Interviewer: The target is an anti-sigma factor antagonist, or possibly one domain of it: MSLTKSISADAATLTIHIKGKFDFNLVQSFRQAYAQIDKSITKVIIDLRETDYMDSSALGMLLNMQKSIDTQVNKFEISNCQPQLKKILQISRFDKKFDIN

The starting nanobody is: QVQLQESGGGLVQAGSSLRLACAATGSIDEDTLLGWYRQAPGKQRGMVAIISYRGDTAYADSVKGRFTISRDNAKNTVYLQMNSLKPEDTATYYCHALRIILDDDLVDAFDYWGQGTQVTVSS

Folding the sequences together gives this model.
Amino acid sequence: MSLTKSISADAATLTIHIKGKFDFNLVQSFRQAYAQIDKSITKVIIDLRETDYMDSSALGMLLNMQKSIDTQVNKFEISNCQPQLKKILQISRFDKKFDIN
Amino acid sequence: QVQLQESGGGLVQAGSSLRLACAATGSIDEDTLLGWYRQAPGKQRGMVAIISYRGDTAYADSVKGRFTISRDNAKNTVYLQMNSLKPEDTATYYCHALRIILDDDLVDAFDYWGQGTQVTVSS
Repeated sequence: MSLTKSISADAATLTIHIKGKFDFNLVQSFRQAYAQIDKSITKVIIDLRETDYMDSSALGMLLNMQKSIDTQVNKFEISNCQPQLKKILQISRFDKKFDIN
Repeated sequence: QVQLQESGGGLVQAGSSLRLACAATGSIDEDTLLGWYRQAPGKQRGMVAIISYRGDTAYADSVKGRFTISRDNAKNTVYLQMNSLKPEDTATYYCHALRIILDDDLVDAFDYWGQGTQVTVSS
């Protein structure tokens, strides 16, 4: 599966794992991953450890997610980026809304 | 509202160069990221290069060292210089604008796409 999710042991963190291409083909799966999240979730992590490609559609999907759930989720993180993908996030100024690790 | 018009595509032999241009009309500001994407038949649309208003760039690994993106903010035009073209570069090339608004009260994003220009590289 190119997109999977997991919940932390304390039930407070949703992690969405992206494998391969993070692009428009994932829009439905990505939206489903954060649709109707449990009330206990206050942090979301987008784990890009296995992501080898990301485009501006992915950037829009990240912003749409943040906008959609920011009344419940107060911490957004993007983690494990490959260097070239981290540069895309940096030039797009995503550090204003996401912690980039 | 932004409209994007590509030009500069064509049919060339492998090893040749082409320069694509994309003229943007409408509101382009400091928060607008411009870029080039491509789609070959039977494949997904993929990022080629992106450039910020300040000139920061990122490239797909497959084109790094061969392609150069640049922008002229006074003309609202983005360019893709494509050197050492290969048959694998054959695709429809799309100009893309992403306007990102990040402030305390508003987070928003607006996508705009051009109609595309064909680049064909023969062996």

Designer: All the structures and binding effects here are predicted by computation, not measured.

Interviewer: Numbering sequentially along each chain, what do D31N and D111N do to the nanobody?

Designer: The mutant ranks better and becomes the running best. Both mutations swap an acid for a neutral amide. In CDR1, position 31 gives up its salt bridge to target R93, while in CDR3, position 111 goes from no lasting contact to grazing target S56. These contacts hardly explain the gain, and neither mutation can be credited alone.

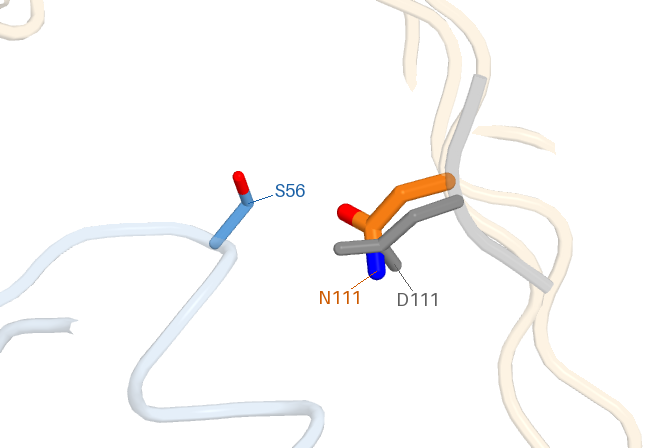
D111N beside target S56, with the old side chain in gray, the new one in orange and target residues in blue. Dashes in these pictures mark polar contacts in a single prediction; the text follows the consensus of the predictions, so the two can differ.

Interviewer: What about V107D, in CDR3?

Designer: Computed binding goes down, so valine stays. It lies against target L63 and K97, whereas aspartate forms a salt bridge with K97 but leaves L63. Binder L102 also shifts, gaining target L63 and losing K96. The new charge pair apparently fails to repay the nonpolar contact given up.

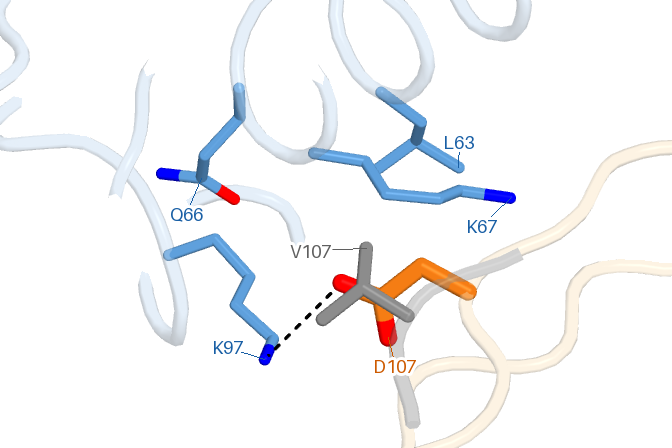
V107D with target L63, Q66, K67 and K97.

Interviewer: How do L102I and D103S fare together in that loop?

Designer: They make a far poorer predicted binder and are dropped. L102 rests against target R93 and K96, and D103 brushes K97. The mutant has no reliable placement, so its contacts are unknown. Branching nearer the backbone at 102 could spoil the fit, or losing an acid near lysines could be the cost.

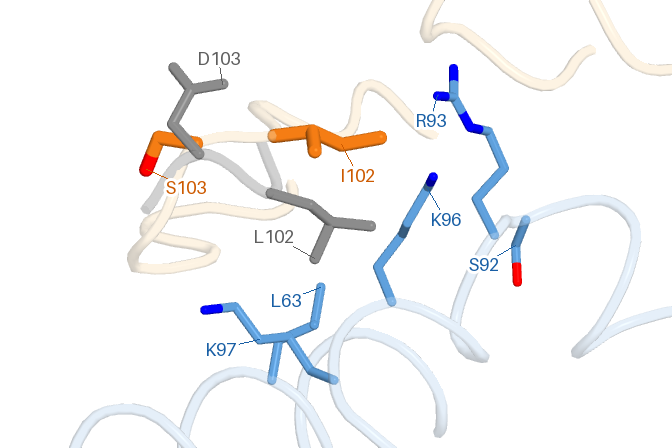
L102I and D103S with target L63, S92, R93, K96 and K97.

Interviewer: And H96R, near the start of CDR3?

Designer: It scores below the running best and is not kept. The histidine hydrogen-bonds to target S56, but with arginine the complex cannot be modelled with confidence. A long, charged side chain may be hard to accommodate beside that small serine.

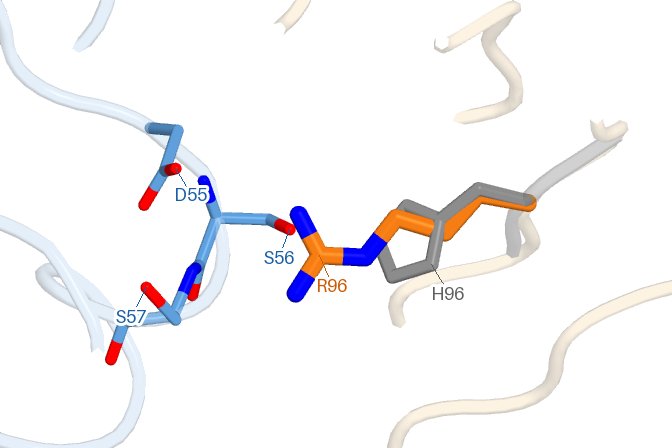
H96R laid onto the earlier design's pose, with target D55, S56 and S57.

Interviewer: What happens with A109L, also in CDR3?

Designer: Computed binding goes up, and this is the new running best. Alanine only skims target G60 and L63, while leucine settles against L59 and L63, plausibly covering a hydrophobic helix surface that a methyl group cannot fill. Binder L102 also gains target L63, and the backbone of binder V107 bonds to target K67. The gain comes despite binder H96 losing its bond to target S56 and binder L98 losing target L59.

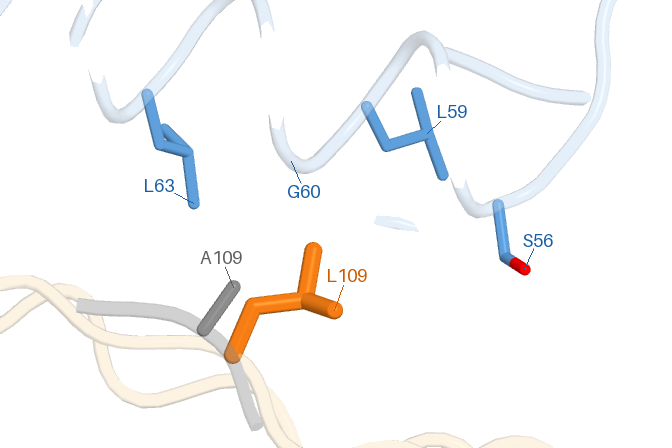
A109L with target S56, L59, G60 and L63.

Interviewer: Suppose H96N is combined with L102W?

Designer: That pair is inferior by the score and is set aside. Asparagine at 96 just brushes target S56, as histidine now does. Tryptophan keeps the leucine's contacts with target L63, R93 and K96, adds F94 and K97, and bonds to the S92 backbone. However, the backbone hydrogen bonds from binder 102 to target K96 and from binder D103 to target K97 disappear. The large ring may displace the loop, though H96N could share the blame.

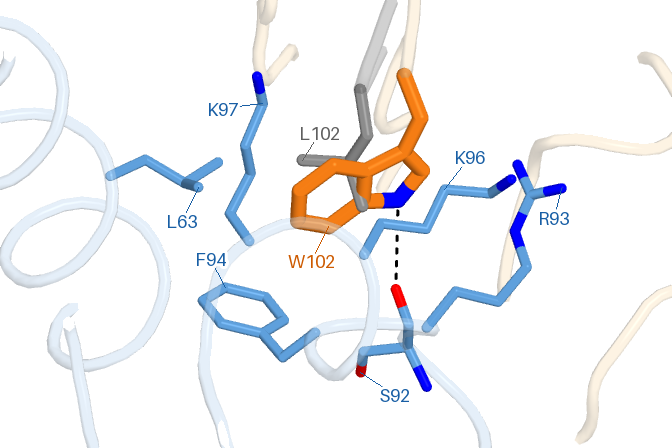
L102W with target L63, S92, R93, F94, K96 and K97.

Interviewer: Over in CDR1, what does L33A do?

Designer: It ranks far worse, so leucine remains. L33 sits against target I91 and S92, and trimming it to alanine leaves no trustworthy model of the complex. Since this is a lone mutation, it suggests that nonpolar bulk here is an important support for the interface.

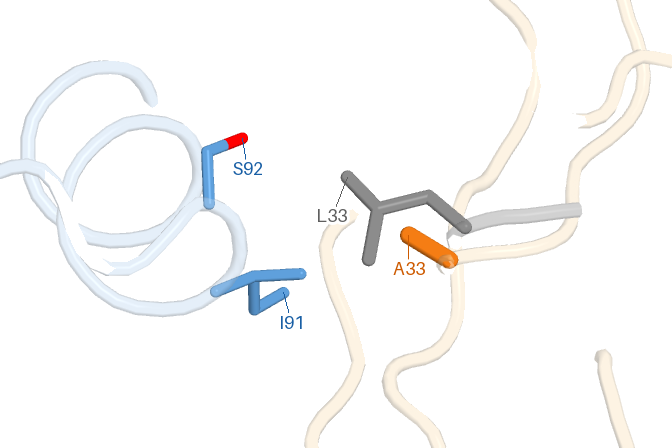
L33A with target I91 and S92.

Interviewer: What comes of N31A with L102G?

Designer: Computed binding falls steeply, and both are discarded. In the running best, N31 now touches and hydrogen-bonds to target R93, while L102 lies across L63, R93 and K96. The mutant's position is uncertain. Alanine cannot make the amide's bond, and glycine removes a side chain while loosening the loop, so either could be responsible.

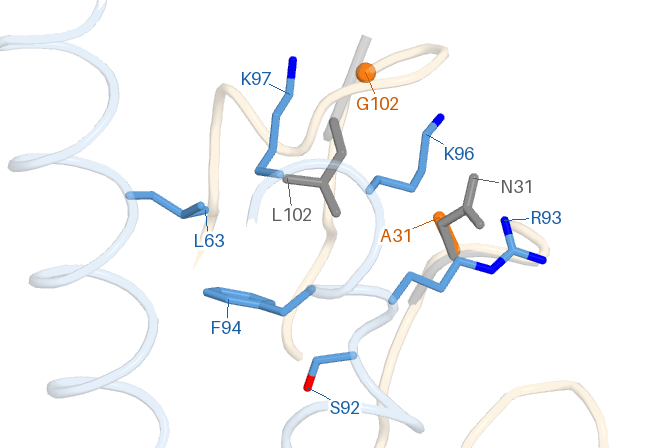
L102G and N31A laid onto the earlier design's pose, with target L63, S92, R93, F94, K96 and K97.

Interviewer: And S52M in CDR2, paired with L98F in CDR3?

Designer: This mutant scores far below the running best and goes no further. S52 lightly touches target I91, and L98 sits against target S56. With both enlarged, no dependable pose emerges. Crowding is a reasonable guess, but it cannot be pinned on one site.

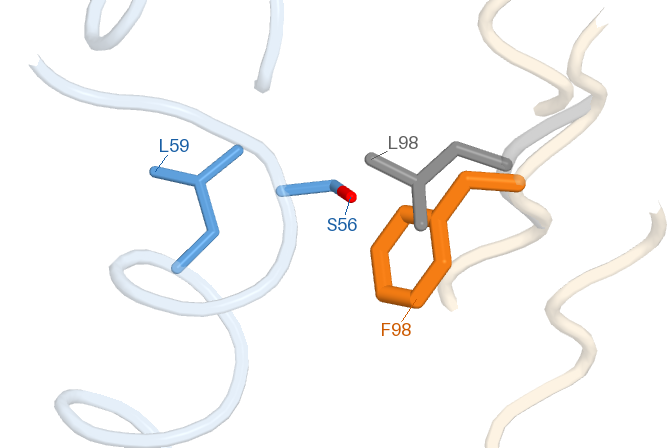
L98F laid onto the earlier design's pose, with target S56 and L59.

Interviewer: How about I100V and D108E, both in CDR3?

Designer: The result is a poorer predicted binder, so neither is retained. Isoleucine fits against target S92, whereas the shorter valine only grazes S92 and F94. Glutamate loses the aspartate's faint contact with target L63 and K67. Farther away, binder N31 loses its bond to target R93, and framework Y37 loses target D55 and its bond to the S56 backbone, hinting at a wider shift.

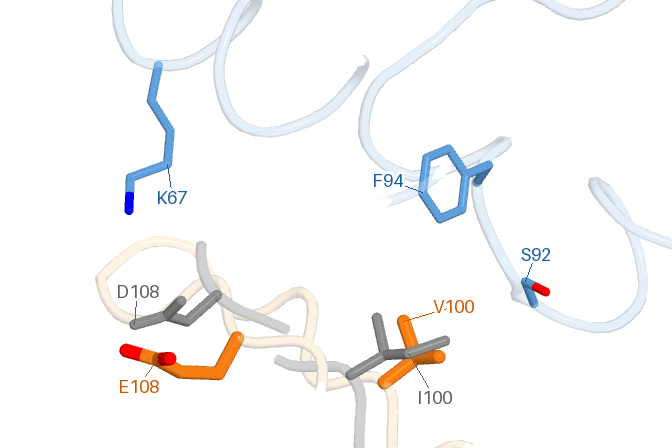
I100V and D108E with target K67, S92 and F94.

Interviewer: What do H96T and L102D give?

Designer: They rank much worse and are left behind. H96 has only slight contact with target S56, while L102 meets target L63, R93 and K96. No credible arrangement is found for the mutant. An acid might seem suited to those basic residues, but their long carbon stems also offer nonpolar surface, which aspartate covers poorly. That remains an inference, since H96T comes with it.

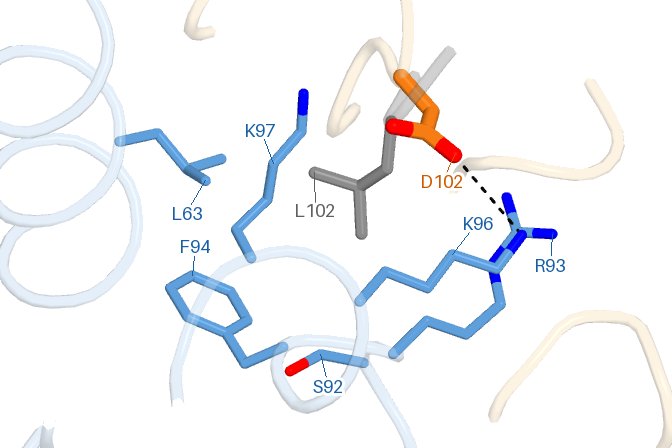
L102D with target L63, S92, R93, F94, K96 and K97.

Interviewer: What if L102W is paired with S52I?

Designer: By the score it is greatly inferior, and the running best stands. The serine's light touch on target I91 and the leucine's hold around target R93 give way to an unresolved pose. Tryptophan could still be placed when paired with H96N, so suspicion falls on extra bulk at 52, though neither mutation is isolated.

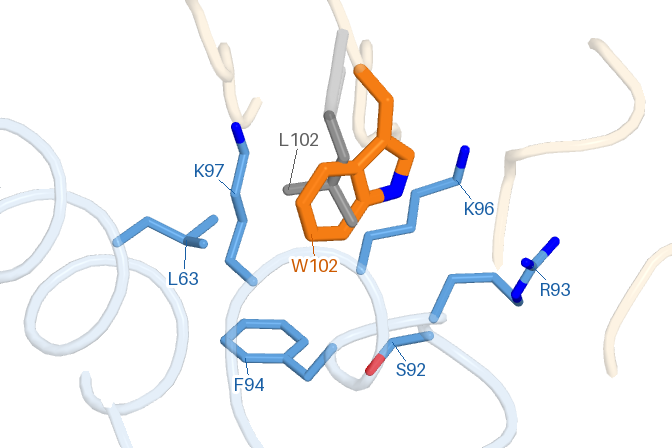
L102W with target L63, S92, R93, F94, K96 and K97.

Interviewer: How does I100N with D103E turn out?

Designer: Computed binding drops sharply, so the pair is rejected. Position 103 keeps its backbone bond to target K97. At 100, asparagine trades the isoleucine's close fit against target S92 for a hydrogen bond to that residue's backbone. Binder L33, M47 and L98 also lose their nonpolar contacts with target S92, Y53 and S56, respectively. The new bond seems a poor substitute for the lost packing, although D103E may contribute.

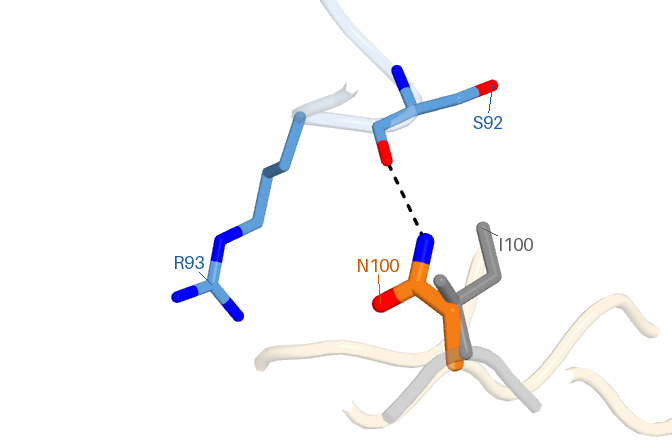
I100N with target S92 and R93.

Interviewer: What is the effect of T57A, in CDR2?

Designer: It is a better predicted binder and takes over as the running best. Threonine and alanine both hydrogen-bond to target K87 through their backbone, so the contacts do not explain the improvement. They do suggest that the threonine's hydroxyl is unnecessary.

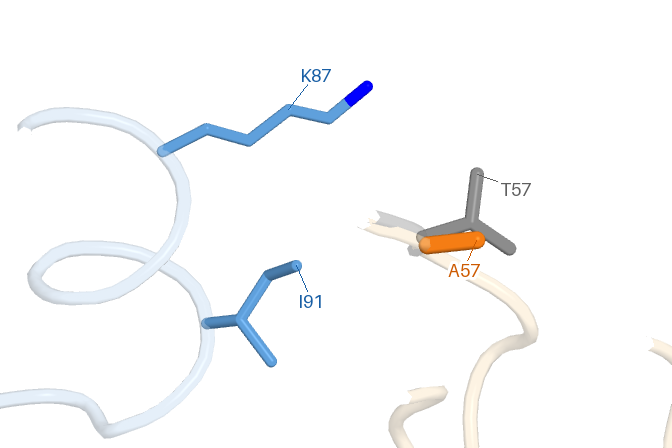
T57A with target K87 and I91.

Interviewer: With A109L and T57A in place, how does V107D do?

Designer: It scores about level with the running best and is not adopted. Valine now touches target L63, K67 and K97, with a backbone bond to K67. Aspartate keeps L63 this time and forms a salt bridge with K97, but lets go of K67. Binder D108 also loses its salt bridge to target K67, and binder L102 loses target K96. The gains and losses appear to cancel.

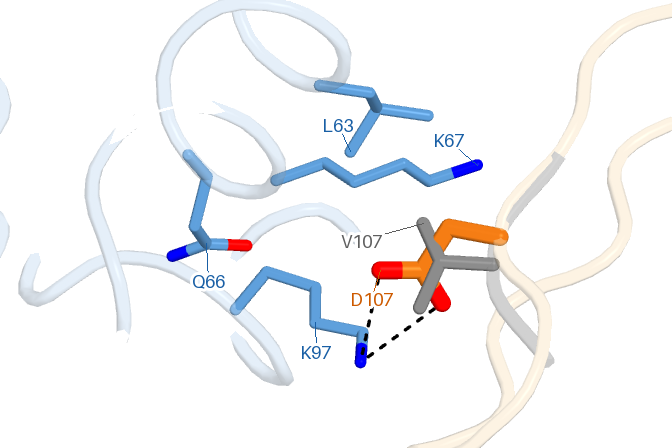
V107D with target L63, Q66, K67 and K97.

Interviewer: And I100V by itself?

Designer: It ranks worse, so isoleucine is kept. I100 lies against target S92 and now makes a backbone hydrogen bond to R93. Valine loses that bond and only skims S92 and F94. With D108E absent, the removal of a single carbon is enough to account for a decline, probably by loosening the fit.

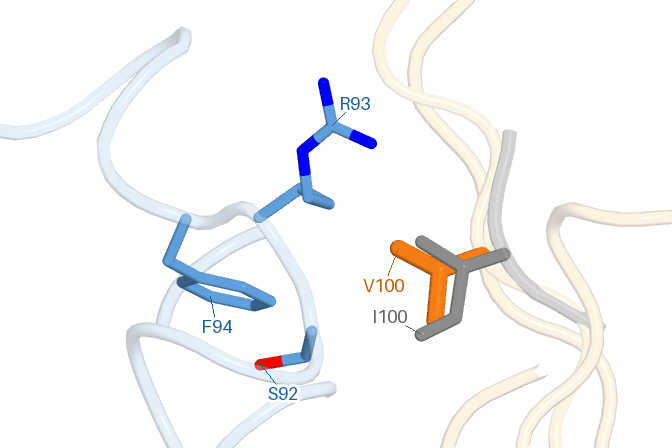
I100V with target S92, R93 and F94.

Interviewer: What about I100T?

Designer: Threonine makes a much poorer predicted binder and is passed over. It hydrogen-bonds to target R93 but loses the close contact with S92, and binder L98 comes away from target S56. Threonine is roughly the size of valine yet costs more, which suggests that this site needs nonpolar character as well as reach.

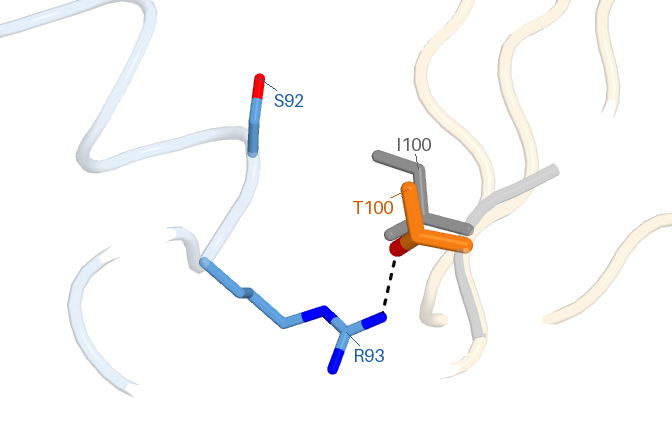
I100T with target S92 and R93.

Interviewer: How does V107E compare?

Designer: It scores below the running best, and valine is retained. Glutamate preserves the backbone bond to target K67 and forms a salt bridge with K97, but gives up the valine's packing against L63 and K67. Binder L102 again loses target K96. Across these mutants, an acid at 107 at best breaks even, and does so only when it keeps L63.

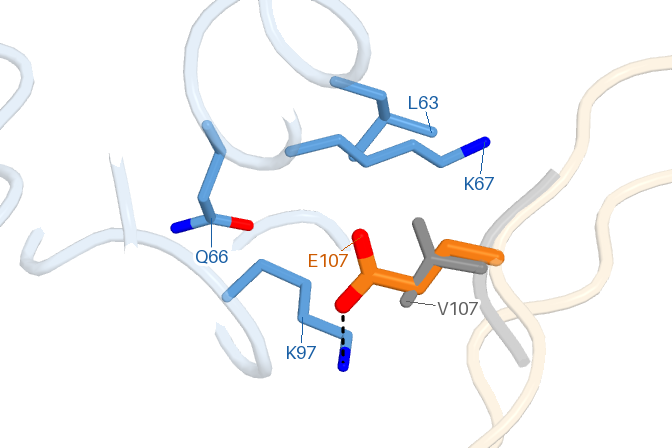
V107E with target L63, Q66, K67 and K97.

Interviewer: Which design is best overall?

Designer: The one carrying D31N, T57A, A109L and D111N. It ranks far better than the starting nanobody, and its interface is predicted with confidence. Its sequence is: QVQLQESGGGLVQAGSSLRLACAATGSIDENTLLGWYRQAPGKQRGMVAIISYRGDAAYADSVKGRFTISRDNAKNTVYLQMNSLKPEDTATYYCHALRIILDDDLVDLFNYWGQGTQVTVSS

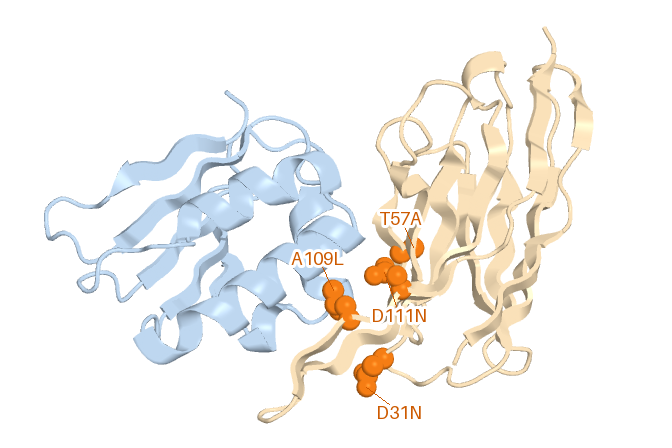
The whole final complex, with the target in pale blue, the binder in pale orange and side chains that differ from the start as orange spheres.

Interviewer: So what does this target want from a binder?

Designer: The predictions favor well-fitted aliphatic side chains: leucine at binder 109 against target L59 and L63, leucine at 33 against target I91 and S92, and isoleucine at 100 against target S92. Valine at 107 and leucine at 102 cover target L63 and the neighboring basic residues, though 102 is never changed alone. Binder I50 and L98 add contact with target I88 and S56, respectively.

Polar contacts surround these. Binder N31 bonds to target R93, binder Y37 and N111 to target S56, and binder Q44 to target N25, while binder D108 pairs with target K67. The backbones of binder M47, A57 and D103 bond to target Y53, K87 and K97, and a small alanine is preferred to threonine at 57.

The predictions disfavor alanine at 33, shorter or polar residues at 100 and arginine at 96. Less certainly, they discourage extra bulk at 52 or 98 and replacing L102. Although the target offers several positive charges, trading nonpolar contact for a salt bridge or hydrogen bond brings no computed gain in these mutants.